The target is a peptidylprolyl isomerase from the FCB group.

Target sequence: MRAAHIVVDNEALAEVLLTKAKAGADFSLLARTHSKDPSGSDGGDLGPFKPGDLIPAFEQLVQSLAPGDVGGALKTPRGFHVIKRIY

Starting nanobody, numbered sequentially like the target: QVKLEESGGGLVQAGGSLRLSCAASGSRFYYYDMGWFRQAPGKEREFVADIDDDGSETYYADSVKGRFTIYRDNYKNTVYLQMNSLKPEDTAVYYCNARNYLYVKEYWGQGTQVTVSS

In silico complex, binder last:
């Protein structure tokens, strides 16, 4: 599997970004613009991962998405995540 | 996958200084929070210092505050521990550790021995 994410401190902003991403906005650009996660400079891309590599809540959400789909917001100690499944 | 390799340990007299290095190989070093832990003979491994992925926040065990400084160079994929005013109580094997909040697995180096003589 492969996914990208945007991490923000504000739930309302996460909801706005989720809506924009679902409507077809450039996810990479949204991540570079808004994400506070280190991956933001890479368009939010986390690279390939195998089942068990990431925390269960994150992987379960990605598994529930079709490739190309966007989901969230997922809350973690780092904030609110908007998540795109790449494959 | 991240591989960690510590260096800079050795024998030093009390009051002296050492700088430990932990070189990381693998992708996306800048994603990882990095830390140092130590284990003296017959004791449990204990926390020494931690630095977050972009270097903006650092944390120290009370026993080393004011004497040890952790810092990182994400260009060189390396984390450092500057150890000043060393005491015999600092004698231990020092381990480098890498973690990311999103990843289940954490990574450990093989350790480097620090021995502080009185």
């Amino acid at each position: 599997m492969r996914a990208a994410h945007i991490v923000v401190d504000n739930e309302a902003l996460a909801e706005v970004l989720l809506t924009k991403a679902k409507a077809g906005a450039d996810f990479s650009l949204l991540a570079r613009t808004h994400s506070k996660d280190p991956s933001g400079s890479d368009g939010g891309d986390l690279g390939p991962f195998k089942p068990g590599d990431l925390i269960p809540a994150f992987e379960q959400l990605v598994q529930s998405l079709a490739p190309g789909d966007v989901g969230g917001a997922l809350k973690t100690p780092r904030g609110f995540h908007v998540i795109k499944r790449i494959y | 996958q991240v591989k960690l390799e510590e260096s800079g340990g050795g024998l030093v007299q009390a009051g002296g200084s050492l700088r430990l290095s932990c070189a990381a190989s693998g992708s996306r070093f800048y994603y990882y929070d990095m830390g140092w832990f130590r284990q003296a003979p017959g004791k449990e491994r204990e926390f020494v210092a931690d630095i977050d992925d972009d270097g903006s926040e650092t944390y120290y065990a009370d026993s080393v505050k004011g004497r040890f400084t952790i810092y990182r160079d994400n260009y060189k994929n390396t984390v450092y521990l500057q150890m000043n005013s060393l005491k015999p109580e600092d004698t231990a094997v020092y381990y480098c550790n890498a973690r990311n909040y999103l990843y289940v697995k954490e990574y450990w180096g093989q350790g480097t021995q620090v021995t502080v003589s009185s």

All structures and binding effects described here come from computational prediction, not from experiment.

## Mutant 1: E57S

Binder Glu57, in CDR2, makes no lasting contact with the target. Predicted binding with E57S holds at about the starting level. Serine makes no lasting contact either, which probably explains the indifference, and the change is not kept.

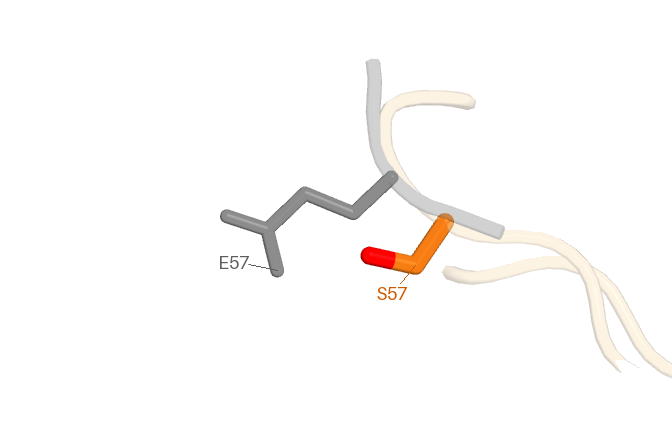
Close-up of E57S, with the old side chain gray and the new one orange; target residues, blue in these close-ups, are too distant to appear here. Each close-up shows one of several predicted models, with close polar atoms joined by dashes; the text goes by what most predictions agree on, which may be fewer bonds.

## Mutant 2: Y101M

Binder Tyr101, in CDR3, hydrogen bonds to target Asp37 and rests against Arg78 and His81. The Y101M mutant looks like a far worse binder in prediction than the starting design. It cannot be placed reliably on the target. Methionine has neither a hydroxyl for the aspartate nor a flat ring, so the loss of either or both may be responsible. Tyr101 stays.

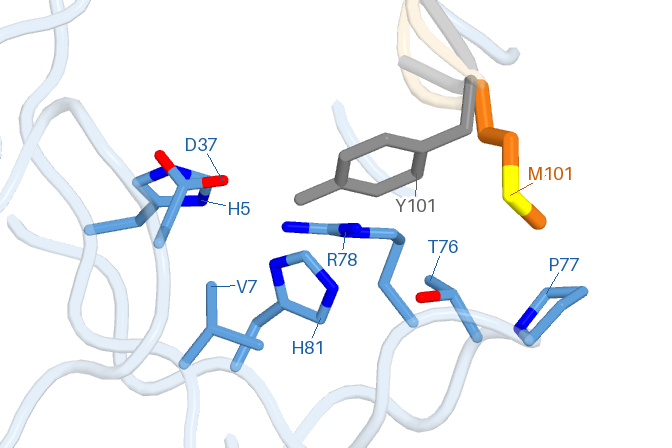
Y101M with target Asp37, Arg78 and His81.

## Mutant 3: Y101L and Y103R

This mutant replaces binder Tyr101 together with its CDR3 neighbor Tyr103, which lies against target Leu54. Predicted recognition of the target is far poorer than in the starting design. No dependable binding mode emerges, and both changes are dropped. Losing Tyr101 could be enough to explain this, so the result says little about Arg103.

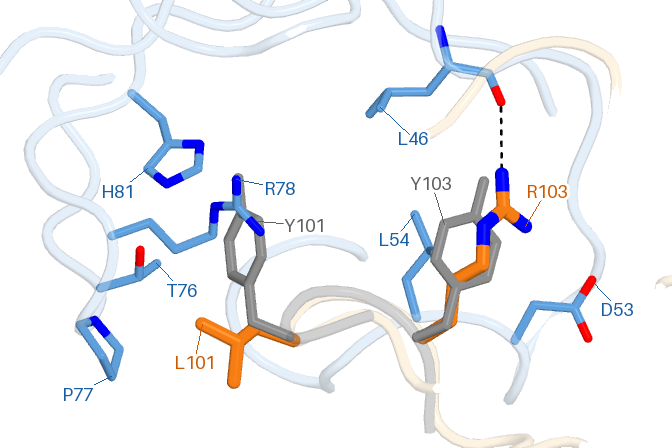
Y101L and Y103R with target Leu54, Arg78 and His81.

## Mutant 4: D33N and V104L

Binder Asp33, in CDR1, forms a salt bridge with target Arg78. Binder Val104, in CDR3, touches target Asp53 and shares a backbone hydrogen bond with it. Modelled binding with D33N and V104L worsens.

Leu104 keeps the backbone bond and reaches target Leu54 and Ile55. However, the neutral Asn33 has no stable partner, and binder Tyr31 loses contact with target Pro38. These losses may outweigh the new hydrophobic packing, and the pair is not kept.

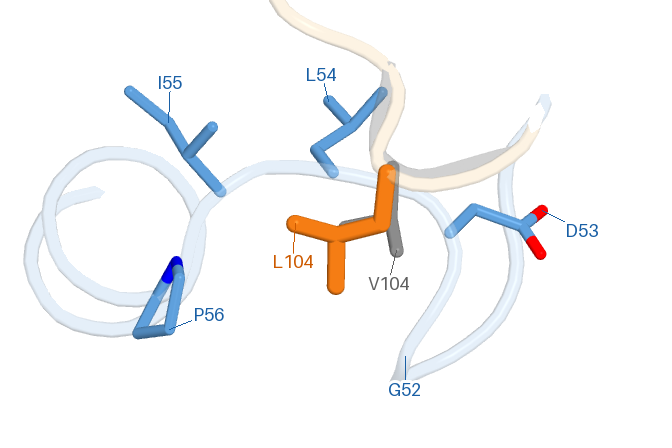
V104L with target Asp53, Leu54 and Ile55.

## Mutant 5: D53P and V104L

Here V104L accompanies a CDR2 change at the binder's own Asp53, which sits against target Pro38 and forms a salt bridge with Arg78. This mutant looks like a better binder in prediction than the starting design.

Binder Pro53 keeps the Pro38 contact without the salt bridge, and Leu104 again meets target Leu54 and Ile55. Binder Arg28 loses its hydrogen bond to the backbone of target Asp45, and binder Tyr30 no longer presses against Pro38. Better hydrophobic coverage or a stiffer CDR2 could explain the gain, but neither change is isolated. Both are carried forward.

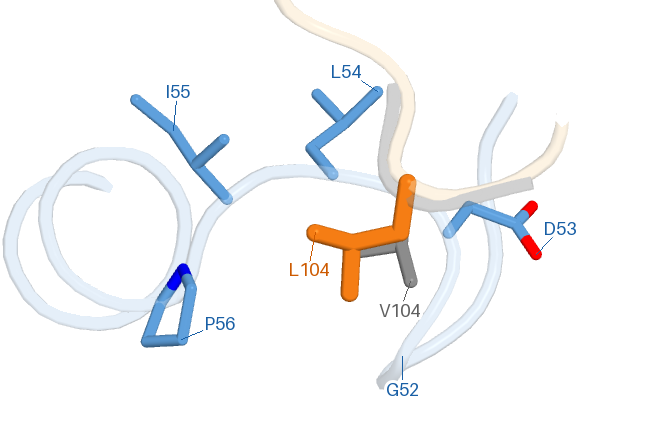
V104L beside target Asp53, Leu54, Ile55 and Pro56.

## Mutant 6: P53I and Y101K

Binder Pro53 contacts target Pro38, while binder Tyr101 still engages Asp37, Arg78 and His81. In this mutant, computed recognition is far poorer than in the best design so far. The complex has no reliable arrangement, and neither change is kept. Lysine could in principle pair with Asp37, but it lacks the ring and would bring positive charge near Arg78. The effect of Ile53 cannot be separated.

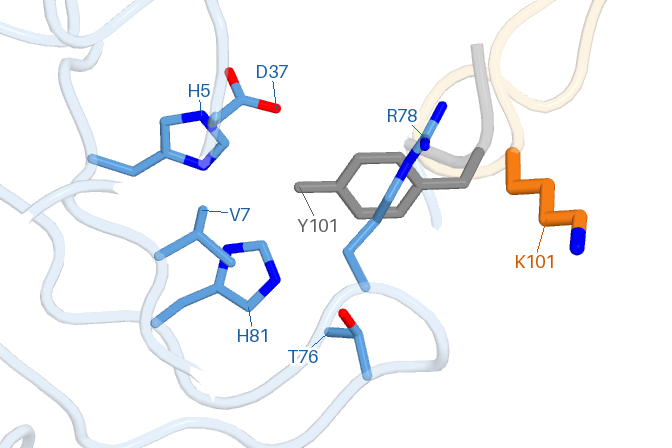
Y101K with target Asp37, Arg78 and His81.

## Mutant 7: Y30D and Y101H

Binder Tyr30, in CDR1, hydrogen bonds to target Asp42, as binder Tyr101 does to Asp37. Predicted binding with Y30D and Y101H worsens sharply. No convincing placement is found, and the pair is discarded. Asp30 may be repelled by Asp42, and histidine, although aromatic, may be too short to take over the bond to Asp37.

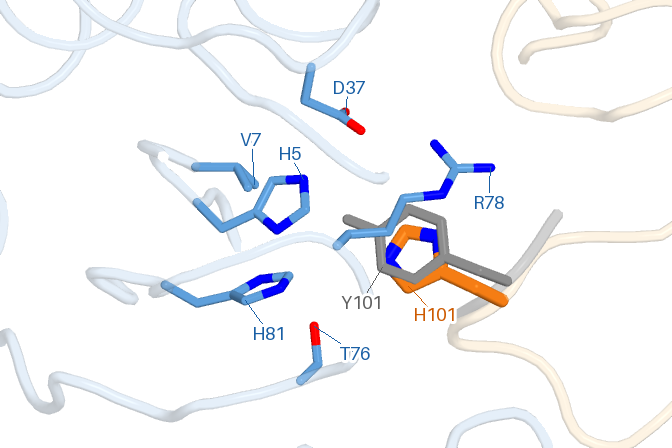
Y101H with target Asp37, Arg78 and His81.

## Mutant 8: R28F and L104F

Binder Arg28, in CDR1, now forms a salt bridge with target Asp45 and touches Leu46, while lying near the like-charged Arg2. Binder Leu104 rests on target Leu54 and Ile55. The double phenylalanine mutant is predicted to be a far worse binder than the best design so far. Its position on the target is uncertain, and it is set aside. The missing charge at 28, a poorly fitting ring at 104, or both could be the cause.

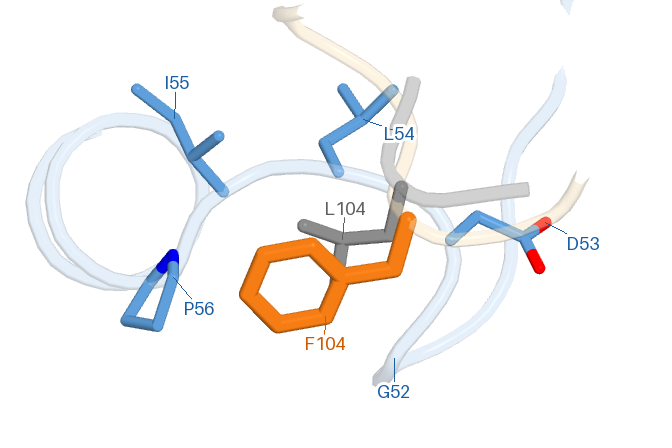
L104F with target Asp53, Leu54 and Ile55.

## Mutant 9: Y30L and P53D

These changes replace binder Tyr30, bonded to target Asp42, and return binder Pro53, next to target Pro38, to aspartate. Modelled recognition is far poorer than in the best design so far. No trustworthy complex results, and neither change is kept. The earlier contacts do not explain so large a drop, since the starting design accommodates aspartate at 53.

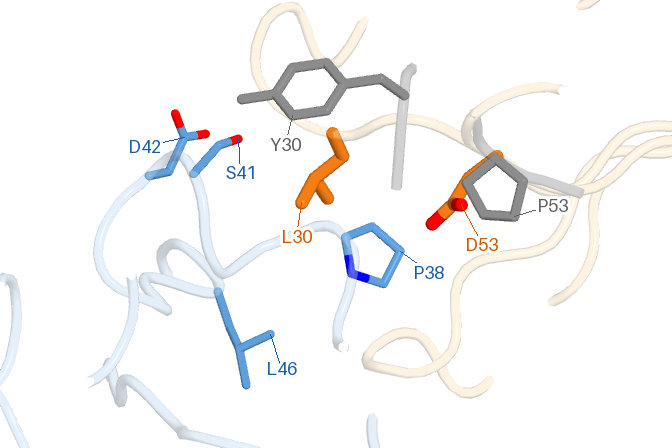
Y30L and P53D laid onto the earlier design's pose, with target Pro38, Ser41, Asp42 and Leu46.

## Mutant 10: Y101F and L104G

Binder Tyr101 offers its hydroxyl to target Asp37, and binder Leu104 covers Leu54 and Ile55. Computed binding with Y101F and L104G worsens greatly. The nanobody finds no well-defined position, and both changes are rejected. Phenylalanine keeps the ring without the hydroxyl, while glycine removes a hydrophobic side chain and may loosen the loop. The result therefore cannot be assigned to the hydroxyl alone.

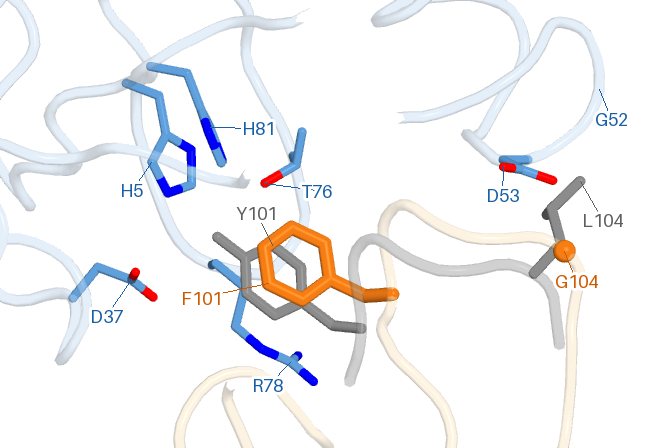
Y101F and L104G with target Asp37, Asp53, Arg78 and His81.

## Mutant 11: R28L and L104T

These changes remove the binder arginine paired with target Asp45 and the binder leucine lying on Leu54 and Ile55. The mutant looks like a worse binder in prediction than the best design so far.

Leu28 retains only the contact with target Leu46. Thr104 keeps the backbone bond and the Leu54 contact and adds hydrogen bonds to the backbone of target Gly52 and Asp53, but it loses Ile55. Binder Tyr31 also loses a hydrogen bond to target Asp42. The new polar contacts apparently do not repay these losses, and the pair is dropped.

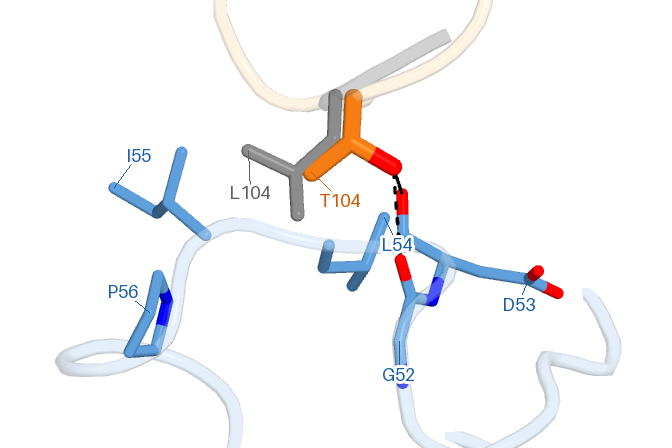
L104T with target Gly52, Asp53, Leu54 and Ile55.

## Mutant 12: R28W

This change alone replaces binder Arg28, which contacts target Asp45 and Leu46 close to Arg2. Predicted recognition is far poorer than in the best design so far. Tryptophan makes no persistent contact with the target. The salt bridge and packing of the flexible arginine seem to be worth more than relief from the nearby positive charge, so Arg28 stays.

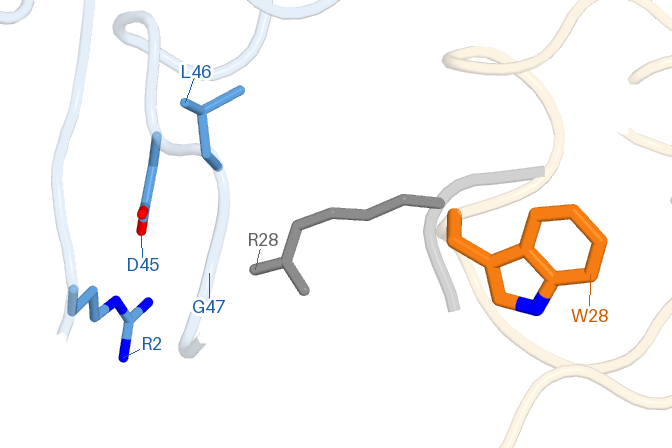
R28W with target Arg2, Asp45, Leu46 and Gly47.

## Mutant 13: Y103R

In the best design so far, binder Tyr103 lies against target Leu54 and hydrogen bonds to the backbone of Leu46. Predicted binding with Y103R improves. Arginine gives up the hydrogen bond but keeps the Leu54 contact, so the contacts alone do not explain the gain. Its positive charge may suit the nearby target Asp53, although no salt bridge appears in this mutant. The change is carried forward, and its result suggests that Y101L was the main liability in mutant 3.

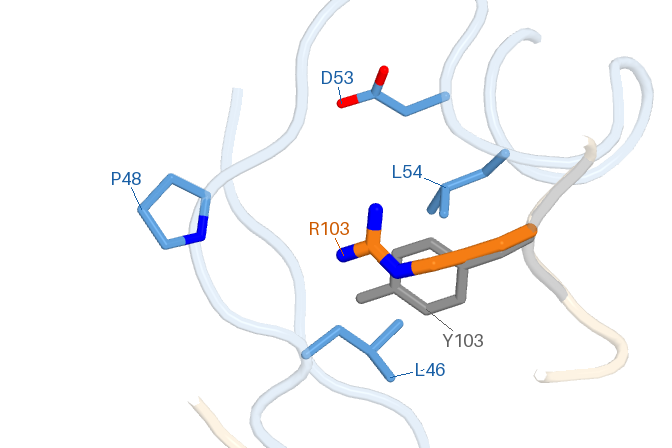
Y103R with target Leu46, Pro48, Asp53 and Leu54.

## Mutant 14: D33E and L104F

Binder Asp33 now only grazes target Arg78, while binder Leu104 remains against Leu54 and Ile55. This mutant is expected to be a worse binder than the best design so far. Glu33 makes no consistent contact despite keeping the charge. Phe104 preserves the backbone bond to target Asp53 but loses both hydrophobic contacts. Shape may therefore matter as much as chemical class at these positions, and neither change is kept.

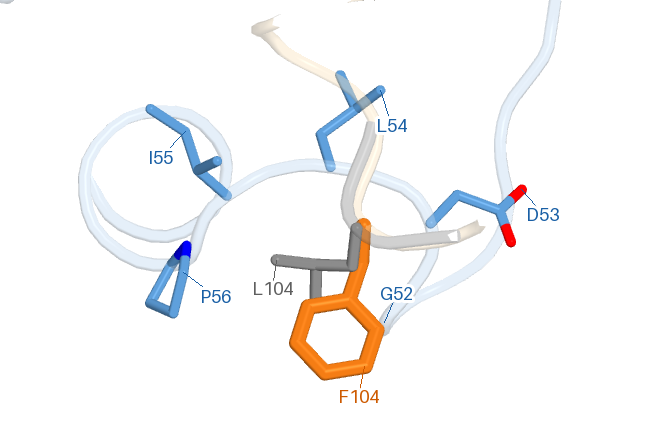
L104F beside target Asp53, Leu54, Ile55 and Pro56.

## Mutant 15: Y30S and N100H

Binder Tyr30 now only brushes target Pro38, Ser41 and Asp42, and binder Asn100, in CDR3, has no stable contact. In this mutant, modelled recognition is improved over the best design so far.

Ser30 lightly touches target Pro38, and His100 lightly touches Leu46. The clearer differences lie elsewhere: binder Arg103 gains a salt bridge with target Asp53, while binder Arg28 loses one it had formed with Asp42. The benefit may come indirectly from a small repositioning of the loops. Neither change can be credited alone, and both are carried forward.

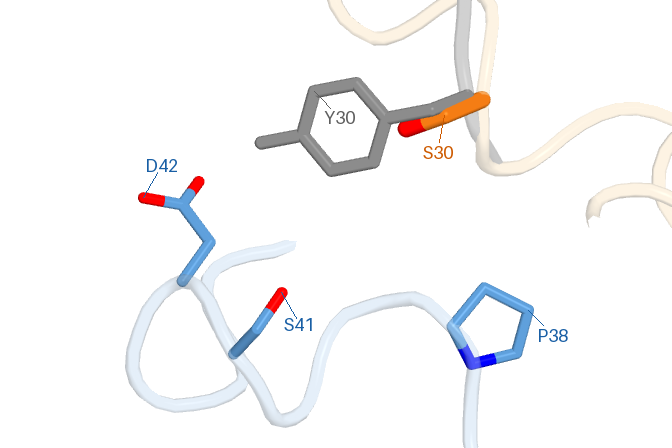
Y30S with target Pro38, Ser41 and Asp42.

## Mutant 16: Y31F and D33F

Binder Tyr31, in CDR1, fits against target Pro38, Ser39 and Leu46 and hydrogen bonds to Asp42 and the backbone of Asp45. Binder Asp33 again forms a salt bridge with Arg78. Computed binding with Y31F and D33F worsens markedly. No credible binding mode remains, and the pair is discarded. Together the changes remove the hydroxyl and the charge behind these polar contacts, which probably accounts for the decline.

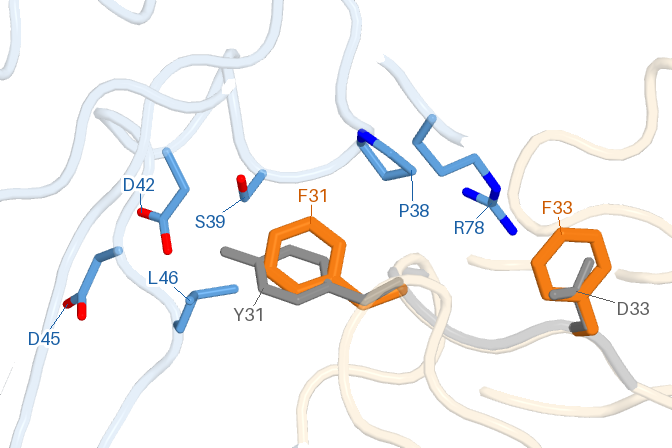
Y31F and D33F laid onto the earlier design's pose, with target Pro38, Ser39, Asp42, Asp45, Leu46 and Arg78.

## Mutant 17: R28Q

Binder Arg28 pairs with target Asp45 and lies along Leu46 and Gly47, still near Arg2. The R28Q mutant looks like a worse binder in prediction than the best design so far. Glutamine hydrogen bonds to the backbone of Asp45 but loses the salt bridge and the packing. As with tryptophan, removing the like charge does not appear to compensate, and Arg28 is retained.

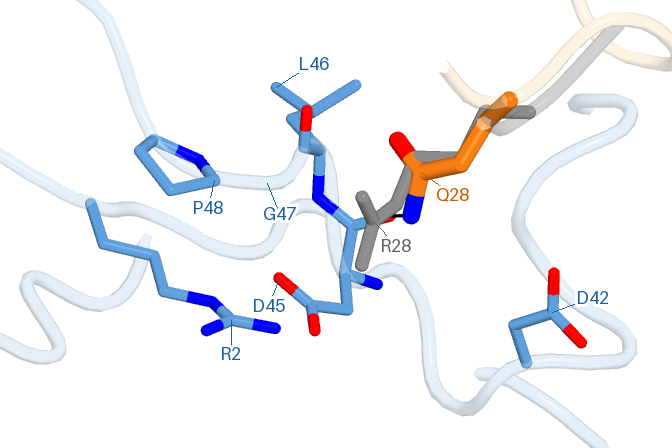
R28Q with target Arg2, Asp45, Leu46 and Gly47.

## Final design and target preferences

The best design overall is mutant 15, which carries Y30S, D53P, N100H, Y103R and V104L. It is predicted to bind far better than the starting nanobody, with moderate confidence in the modelled interface.

Final sequence: QVKLEESGGGLVQAGGSLRLSCAASGSRFSYYDMGWFRQAPGKEREFVADIDPDGSETYYADSVKGRFTIYRDNYKNTVYLQMNSLKPEDTAVYYCNARHYLRLKEYWGQGTQVTVSS

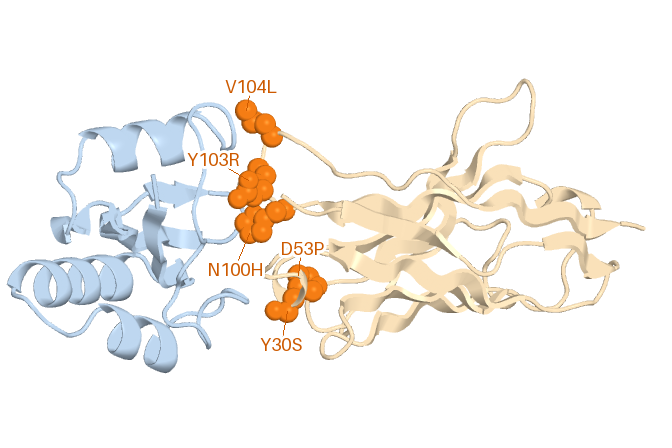
The final complex, with the target pale blue, the binder pale orange and the side chains that differ from the start as orange spheres.

The predictions favor a CDR3 that combines backbone pairing with aliphatic packing. Binder Leu102, which was never varied, bonds to the backbone of target Ile55 and contacts Leu46, Ile55 and Phe58. Binder Leu104 bonds to the backbone of target Asp53 and covers Leu54 and Ile55. Next to these, the predictions favor tyrosine at binder position 101 for target Asp37, Arg78 and His81, and arginine at 103 for Asp53 and Leu54.

In CDR1, they favor arginine at 28 for target Asp45, tyrosine at 31 for the surface around Pro38 and Asp42, and aspartate at 33 for Arg78. Binder Pro53, Ser30 and His100 belong to favorable combinations, although their individual contributions are unresolved.

The changes to avoid, according to the predictions, are replacing Tyr101 and putting an uncharged residue at 28, each of which is unfavorable on its own. With less certainty, because they were tested only in pairs, the same applies to removing the hydroxyl of Tyr31, replacing Asp33, and putting phenylalanine, threonine or glycine at 104.